User: The target is a helix-turn-helix transcriptional regulator from Microbacteriaceae, possibly just one domain, and the binder is a nanobody.

Target sequence: MSATEATAGTNTIRRSEDLPDWATRDEVAQYTGVAPQTLARWVTEKRGPRVTRFGGRAVRYARTDVLEWIDAQRKASA

Starting nanobody: DVQLQASGGGSVQAGGSLRLSCVASQNISRFVVLGWYRQVPGSQRERVALIIGFLTEYAGSVEGRFTISRDNAKNSIYLQMNNLKPEDSAVYYCRAGSDDDYWGQGTQVTVSS

Co-folded model of the target and the binder:
């Protein structure tokens, strides 16, 4: 019996430094705690972090856009 | 449409503790910001504690005494308030947000010296 540590790559994104410059929806979901399905729905509703489309179908989120959106959410409308 | 219901306020002597609860009518995992704010009459509502993703932030006046937490299974947000001081007396409001903000109706906390 051997206890081999399963190394499936890092799927936990907790700090802004862990978010790639061009994040997938799943990576944004890991960072924000928001389900990927919700992030996708928000694109249709024209809300949530800004998306960028590559080649017409590849969707990515710039790290700076994600962080900017989060900072805006931090500021409460009183 | 999201409804938030705050509870757990009351009267307590200085040095005491209270635990506030806020139950959401929808799954709280849909929000990027969860928080507690407080307001005394004649003042602006002030931020007390936030959860943003997996990070927590506190007002300096409550750091070390208050703890914000969440329980996704119960759709609930909590504020554990320890070592309460008279200046903590306020109406406390929970917040859930992701572009739009939703607010609870508030729960009164009164701390007597």
């Amino acid at each position: 019996m051997s206890a081999t540590e399963a190394t499936a790559g890092t799927n936990t994104i907790r700090r802004s430094e862990d978010l790639p410059d061009w994040a997938t929806r799943d990576e944004v979901a890991q960072y924000t705690g928001v389900a990927p399905q919700t992030l996708a729905r928000w694109v249709t509703e024209k809300r949530g972090p800004r998306v960028t489309r590559f080649g017409g179908r590849a969707v990515r989120y710039a790290r700076t856009d994600v962080l900017e959106w989060i900072d805006a959410q931090r500021k409460a409308s009183a | 449409d999201v409804q938030l219901q705050a509870s757990g306020g009351g009267s307590v002597q200085a040095g005491g503790s209270l635990r506030l609860s806020c139950v959401a009518s929808q799954n709280i995992s849909r929000f990027v910001v969860l928080g507690w704010y407080r307001q005394v009459p004649g003042s602006q509502r002030e931020r007390v504690a936030l959860i943003i993703g997996f990070l927590t932030e506190y007002a300096g006046s409550v750091e070390g005494r208050f703890t914000i937490s969440r329980d996704n299974a119960k759709n609930s947000i909590y504020l554990q308030m320890n070592n309460l001081k008279p200046e903590d007396s306020a109406v406390y409001y929970c917040r859930a947000g992701s572009d739009d903000d939703y607010w609870g109706q508030g729960t009164q906390v009164t701390v007597s010296s």

How does this design sit on the target?

Model: All structures and binding effects here are predicted by computation, not measured. Numbering runs sequentially along each chain, without an antibody scheme.

In CDR1, V32 rests against target T32, W69 and Q73. In CDR2, F54 lies against target R14 and G33, while L50, I52 and E57 gather around target R74, with E57 forming a salt bridge. In CDR3, R95 hydrogen-bonds to the backbone of target Q73 and R74, and D99 pairs with target R47. Framework residues Y37 and W103 cover target A76.

User: What does G53Y do in CDR2?

Model: The modelled interface deteriorates. The glycine only grazes target Y31 and T32, and with tyrosine the binder cannot be placed reliably. The ring may be too large for this spot.

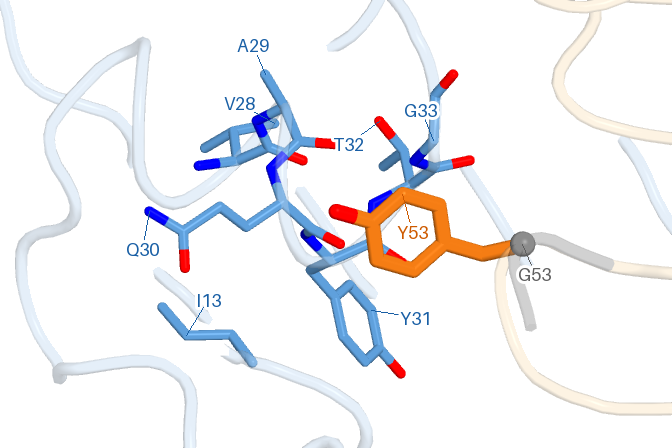
G53Y laid onto the earlier pose near target Y31 and T32, with the old side chain gray, the new one orange and target residues blue. The close-ups each come from a single predicted structure, whose polar contacts are dashed; only those that persist from model to model count as bonds in the text.

User: What about G53V?

Model: This also makes the modelled interface deteriorate, leaving no dependable pose. Valine is smaller, but its branched side chain may still crowd target Y31 and T32.

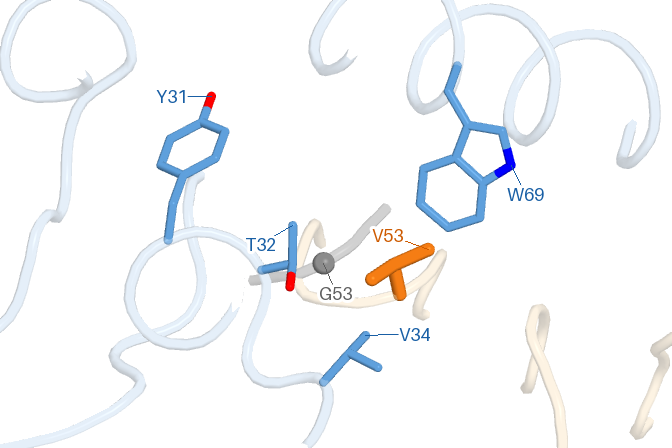
G53V with target Y31, T32, V34 and W69.

User: How does S29N+R95S fare?

Model: The modelled interface deteriorates. S29 in CDR1 only brushes target G33, whereas R95 bonds to the target backbone and leans on target A76. The variant's placement is uncertain. Losing arginine's reach is a plausible cause, but the mutations are not separated here.

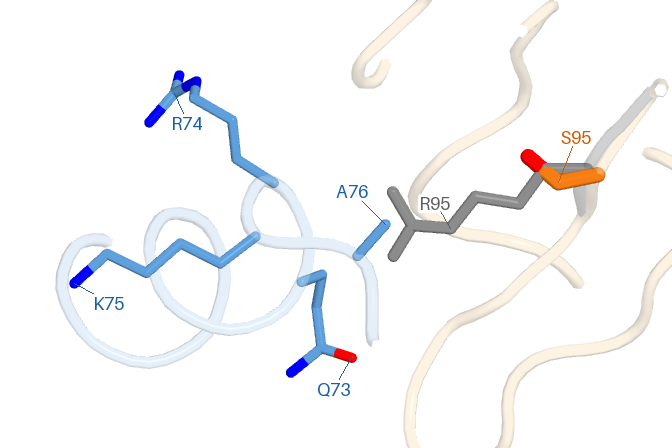
R95S laid onto the earlier pose beside target Q73, R74 and A76.

User: And G53A?

Model: The modelled interface is essentially unchanged, so the starting design remains the current lead. Alanine nestles against target T32 and I70. The binder shifts, gaining a backbone hydrogen bond from S29 to target A35 but losing R95's bond to target Q73. There seems to be room for a methyl group, without net benefit.

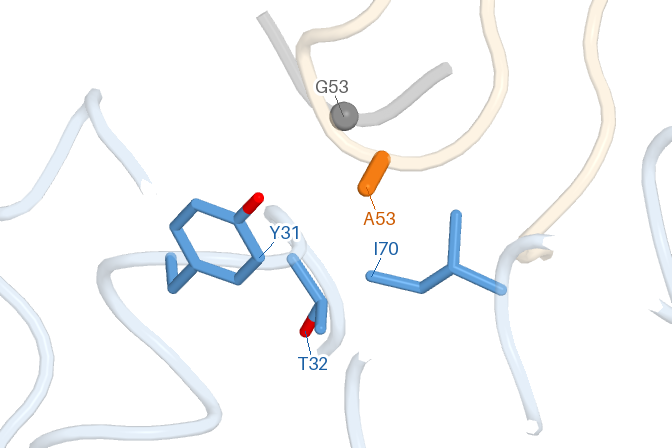
G53A with target Y31, T32 and I70.

User: What happens with G53E?

Model: With glutamate, the modelled interface deteriorates and no trustworthy pose emerges. Like tyrosine and valine, it probably exceeds the space beside target Y31 and T32, and burying a charge could add to the cost.

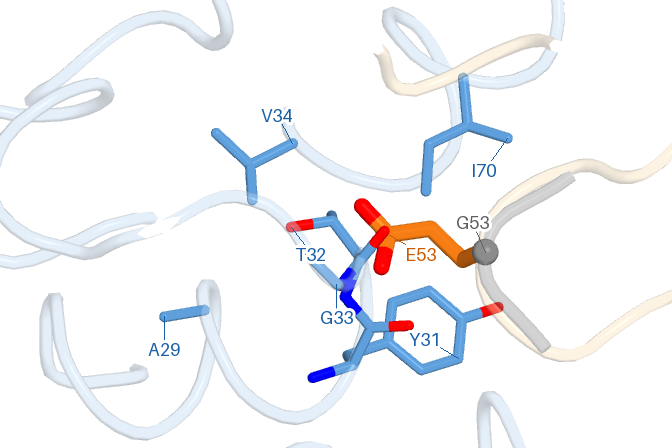
G53E laid onto the earlier pose near target Y31, T32 and I70.

User: What does the neighboring mutation F54Q do?

Model: The modelled interface improves, and this variant becomes the current lead. Phenylalanine lies against target R14 and G33. Glutamine keeps the R14 contact, meets target Y31 and hydrogen-bonds to the backbone of target Q30. Its amide offers a bond that phenylalanine's ring cannot, which may explain the gain. Elsewhere, binder I52 reaches target I70, while V33 loosens from target Q73.

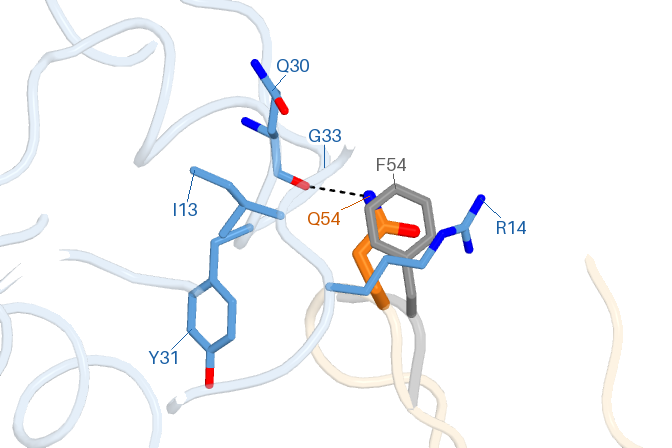
F54Q with target R14, Q30, Y31 and G33.

User: How about F31A in CDR1?

Model: The modelled interface deteriorates sharply, and the pose becomes unreliable. Binder F31 only skims target V34, so its contacts do not explain this. The ring might instead support the shape of its own loop.

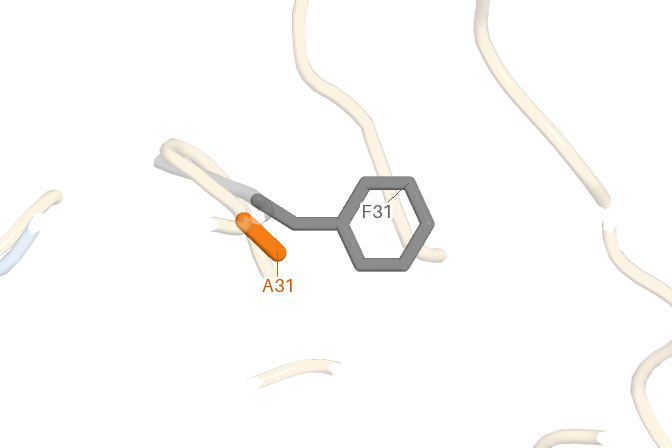
F31A laid onto the earlier pose, with no target residue close enough to draw.

User: What comes of R30W in the same loop?

Model: It causes the modelled interface to deteriorate. Binder R30 sits near the like-charged target R47, and tryptophan removes that pairing but makes only glancing contact with target T38 and W42. The binder shifts and R95 loses its bonds to target Q73 and R74, although S29 and Y37 gain hydrogen bonds. Removing a possible repulsion is apparently not enough.

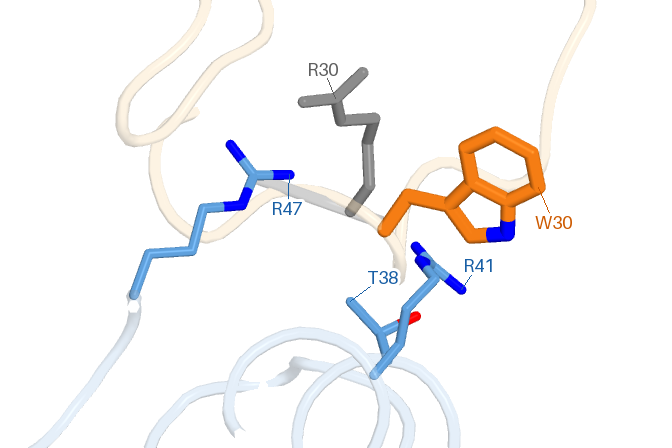
R30W with target T38, R41 and R47.

User: What about D99R in CDR3?

Model: The modelled interface deteriorates severely. D99 forms a salt bridge with target R47 and hydrogen-bonds to target W69, Q73 and the backbone of G48. With arginine, no credible pose remains. A long, positive side chain probably suits neither this network nor the arginine facing it.

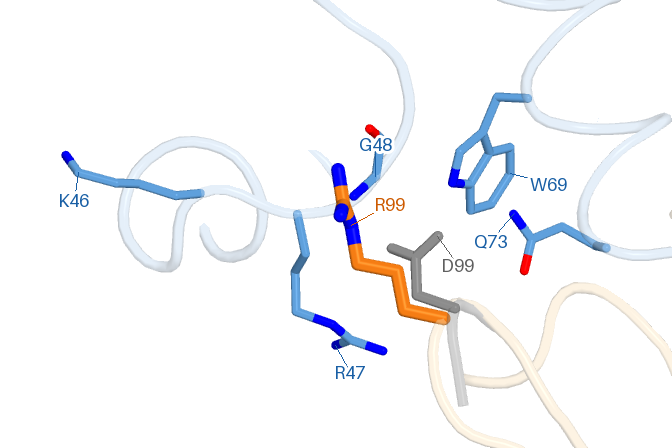
D99R laid onto the earlier pose near target R47, G48, W69 and Q73.

User: And Q54G?

Model: Here the modelled interface deteriorates greatly, with the binder's position left uncertain. Glycine has no side chain to lie against target R14 and Y31 or reach the Q30 backbone, and it may also loosen CDR2.

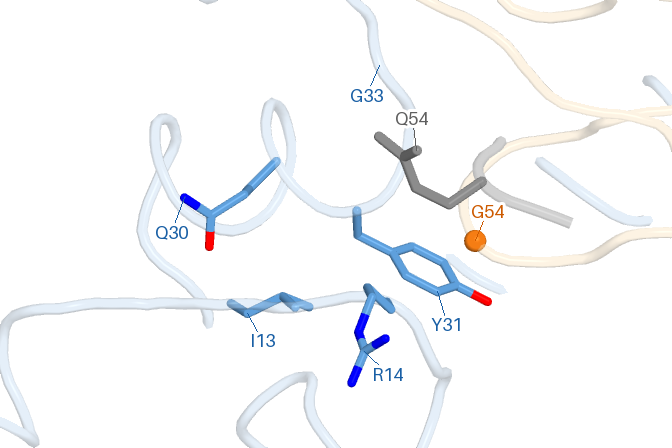
Q54G with target R14, Q30 and Y31.

User: What does F31E do?

Model: The modelled interface deteriorates. Glutamate trades the faint contact with target V34 for no lasting contact at all. The binder shifts, and its V32 leaves target W69 and Q73 for W42. Together with the alanine result, this suggests that F31 helps position CDR1.

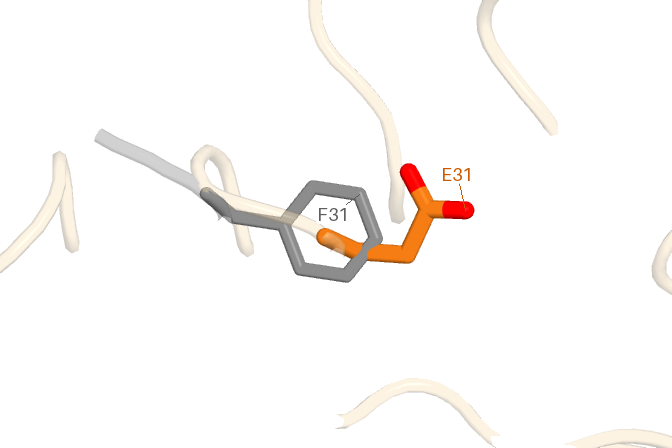
F31E, with no target residue near enough to be shown.

User: How does V32E+R95F turn out?

Model: Under this pair, the modelled interface deteriorates badly and the pose is unresolved. Binder V32 occupies a largely nonpolar patch of target T32, V34, W69 and Q73, an unlikely home for a charge. Phenylalanine cannot reproduce R95's bonds to the backbone of target Q73, R74 and K75. Either mutation could be responsible.

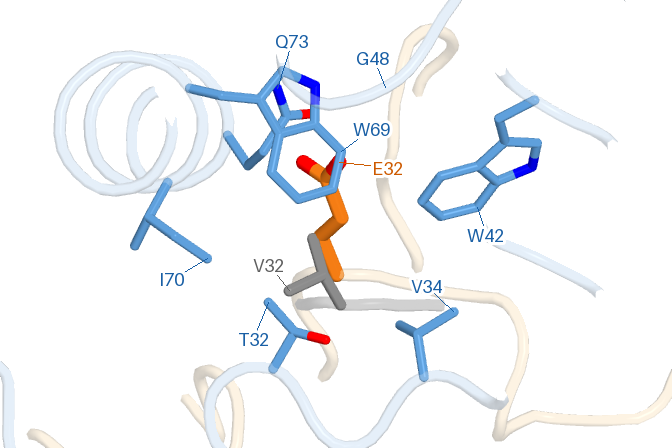
V32E laid onto the earlier pose among target T32, V34, W69 and Q73.

User: What about Q54W+R95T?

Model: The modelled interface deteriorates steeply, with no reliable placement. Tryptophan replaces the amide that bonds to target Q30, and threonine is probably too short for R95's backbone partners. Their separate costs are unknown.

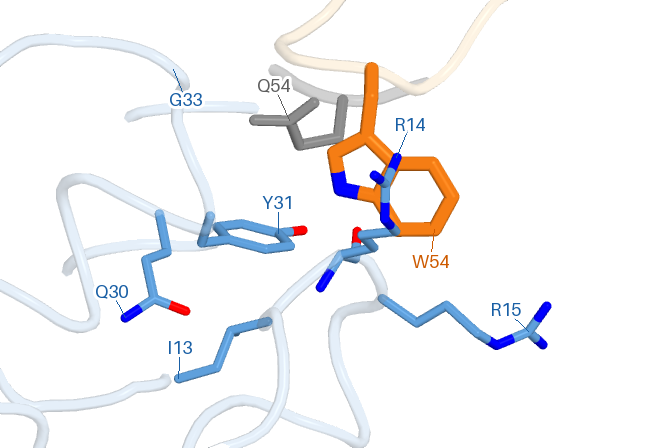
Q54W laid onto the earlier pose near target R14, Q30 and Y31.

User: And R30N+R95Y?

Model: Again the modelled interface deteriorates heavily. Asparagine removes a positive charge near target R47, while tyrosine replaces the arginine bonding to target Q73, R74 and K75. No convincing pose results, and the blame cannot be divided.

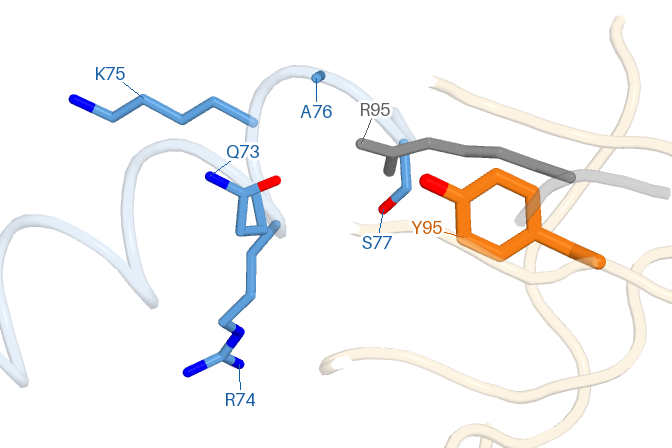
R95Y with target Q73, R74, K75 and A76.

User: What happens with V33Y in CDR1?

Model: The modelled interface improves greatly, making this the current lead. Valine scarcely reaches target Q73, whereas tyrosine lies against both Q73 and S77. The binder shifts: S29 gains a backbone bond with target A35, Y37 bonds to the backbone of target S77, and R95 moves its bonding to S77 too. R30W produces a partly similar shift without benefit, so the ring's added coverage of this helix probably matters.

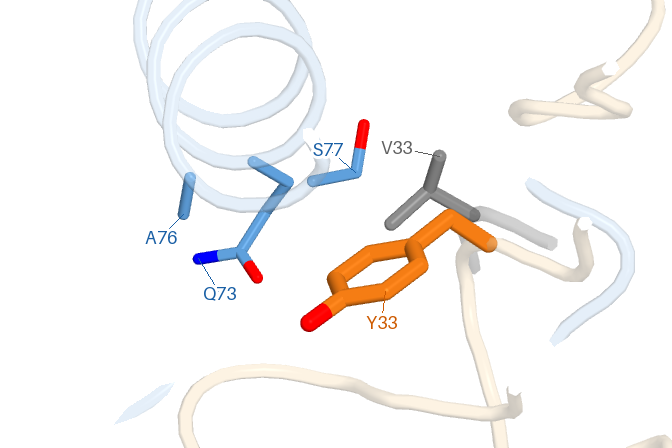
V33Y with target Q73, A76 and S77.

User: How does Y33N+Q54G compare?

Model: The modelled interface deteriorates drastically, and the binder has no dependable position. The pair removes the ring against target Q73 and S77 and the amide beside target Q30. Q54G is very costly alone in the earlier lead, so asparagine's share is unclear.

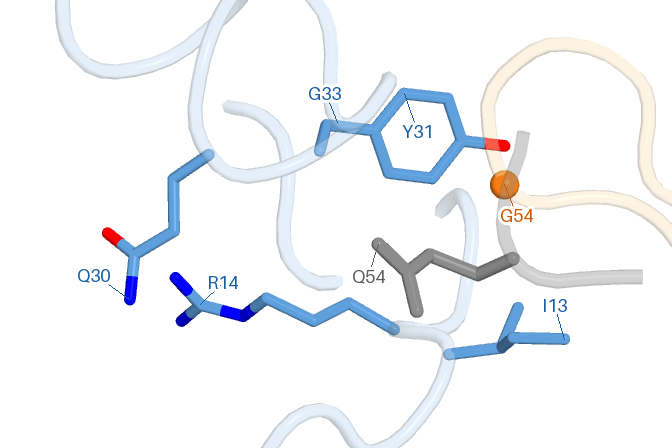
Q54G, from the paired variant, with target R14, Q30 and Y31.

User: What about R95S alone?

Model: By itself, it makes the modelled interface deteriorate sharply. In the current lead, R95 rests on target S77 and bonds to its backbone, and with serine the pose becomes uncertain. This isolates the arginine's importance, which likely comes from combining length with hydrogen-bond donors.

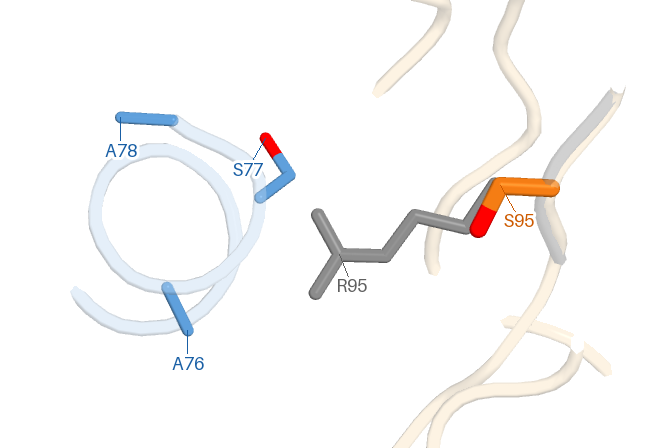
R95S laid onto the earlier pose near target A76, S77 and A78.

User: What does S29K+L55M do?

Model: The modelled interface improves, and the variant takes over as the current lead. Lysine keeps serine's backbone bond with target A35 and adds contact against that alanine. In CDR2, L55 has no stable contact, while methionine lightly meets target Y31, I70 and R74. Both long, flexible side chains may add coverage, but neither can be credited alone.

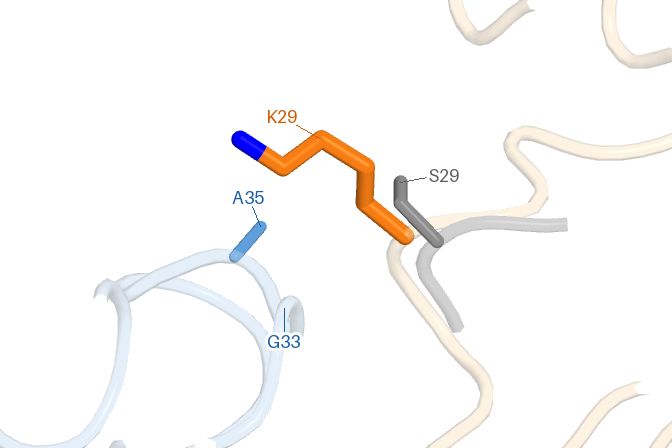
S29K with target G33 and A35.

User: And R30Y+M55D?

Model: The modelled interface deteriorates greatly. Tyrosine replaces an arginine near target R41 and settles against target A35, while aspartate swaps methionine's light contacts for a hydrogen bond to target Y31. However, binder D100 loses its salt bridge with target R47. That loss, or a charge near target I70, may outweigh the new contacts, though the cause is not isolated.

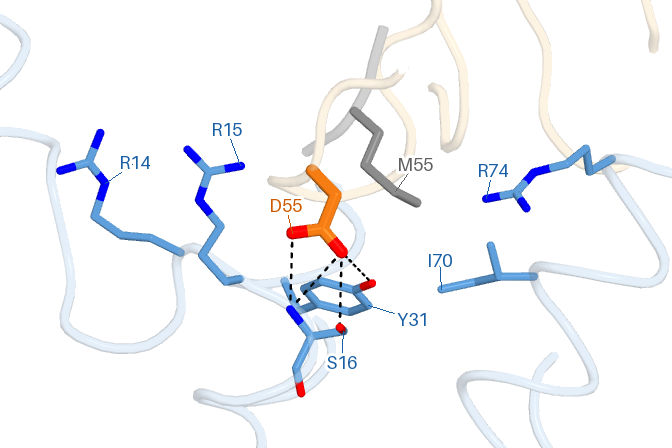
M55D with target R14, Y31, I70 and R74.

User: Which design is best overall?

Model: It is the one carrying S29K+V33Y+F54Q+L55M. Its modelled interface is greatly improved over the start and is predicted with confidence.

Final nanobody: DVQLQASGGGSVQAGGSLRLSCVASQNIKRFVYLGWYRQVPGSQRERVALIIGQMTEYAGSVEGRFTISRDNAKNSIYLQMNNLKPEDSAVYYCRAGSDDDYWGQGTQVTVSS

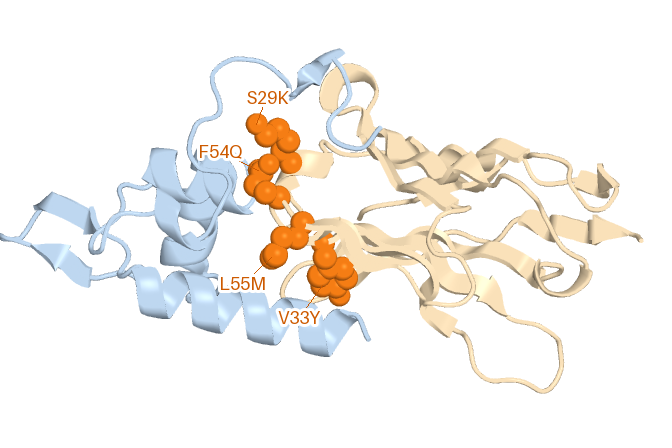
The whole final complex, with the target pale blue, the binder pale orange and side chains that differ from the start as orange spheres.

User: What does this target want from a binder?

Model: The predictions favor broad coverage of the target helix from W69 to S77. That means nonpolar binder residues V32 and I52, tyrosine at 33 against target Q73 and S77, and arginine at 95 bonding to the backbone of target A76 and S77. Framework Y37 and the binder's own R47 also bond to target S77.

Acidic side chains suit the target's arginines: binder D99 and D100 pair with target R47, and E57 with target R74, although only D99 is probed by mutation. Glutamine is favored at binder position 54, where it reaches the backbone of target Q30. Lysine at 29 and methionine at 55 are favored as a pair.

The predictions argue against anything larger than alanine at binder position 53, a positive charge at 99, glycine at 54 and replacing R95. They also favor keeping binder F31 despite its minimal contact, and R30 despite the positive charge nearby, since no variant that replaces either improves the modelled interface.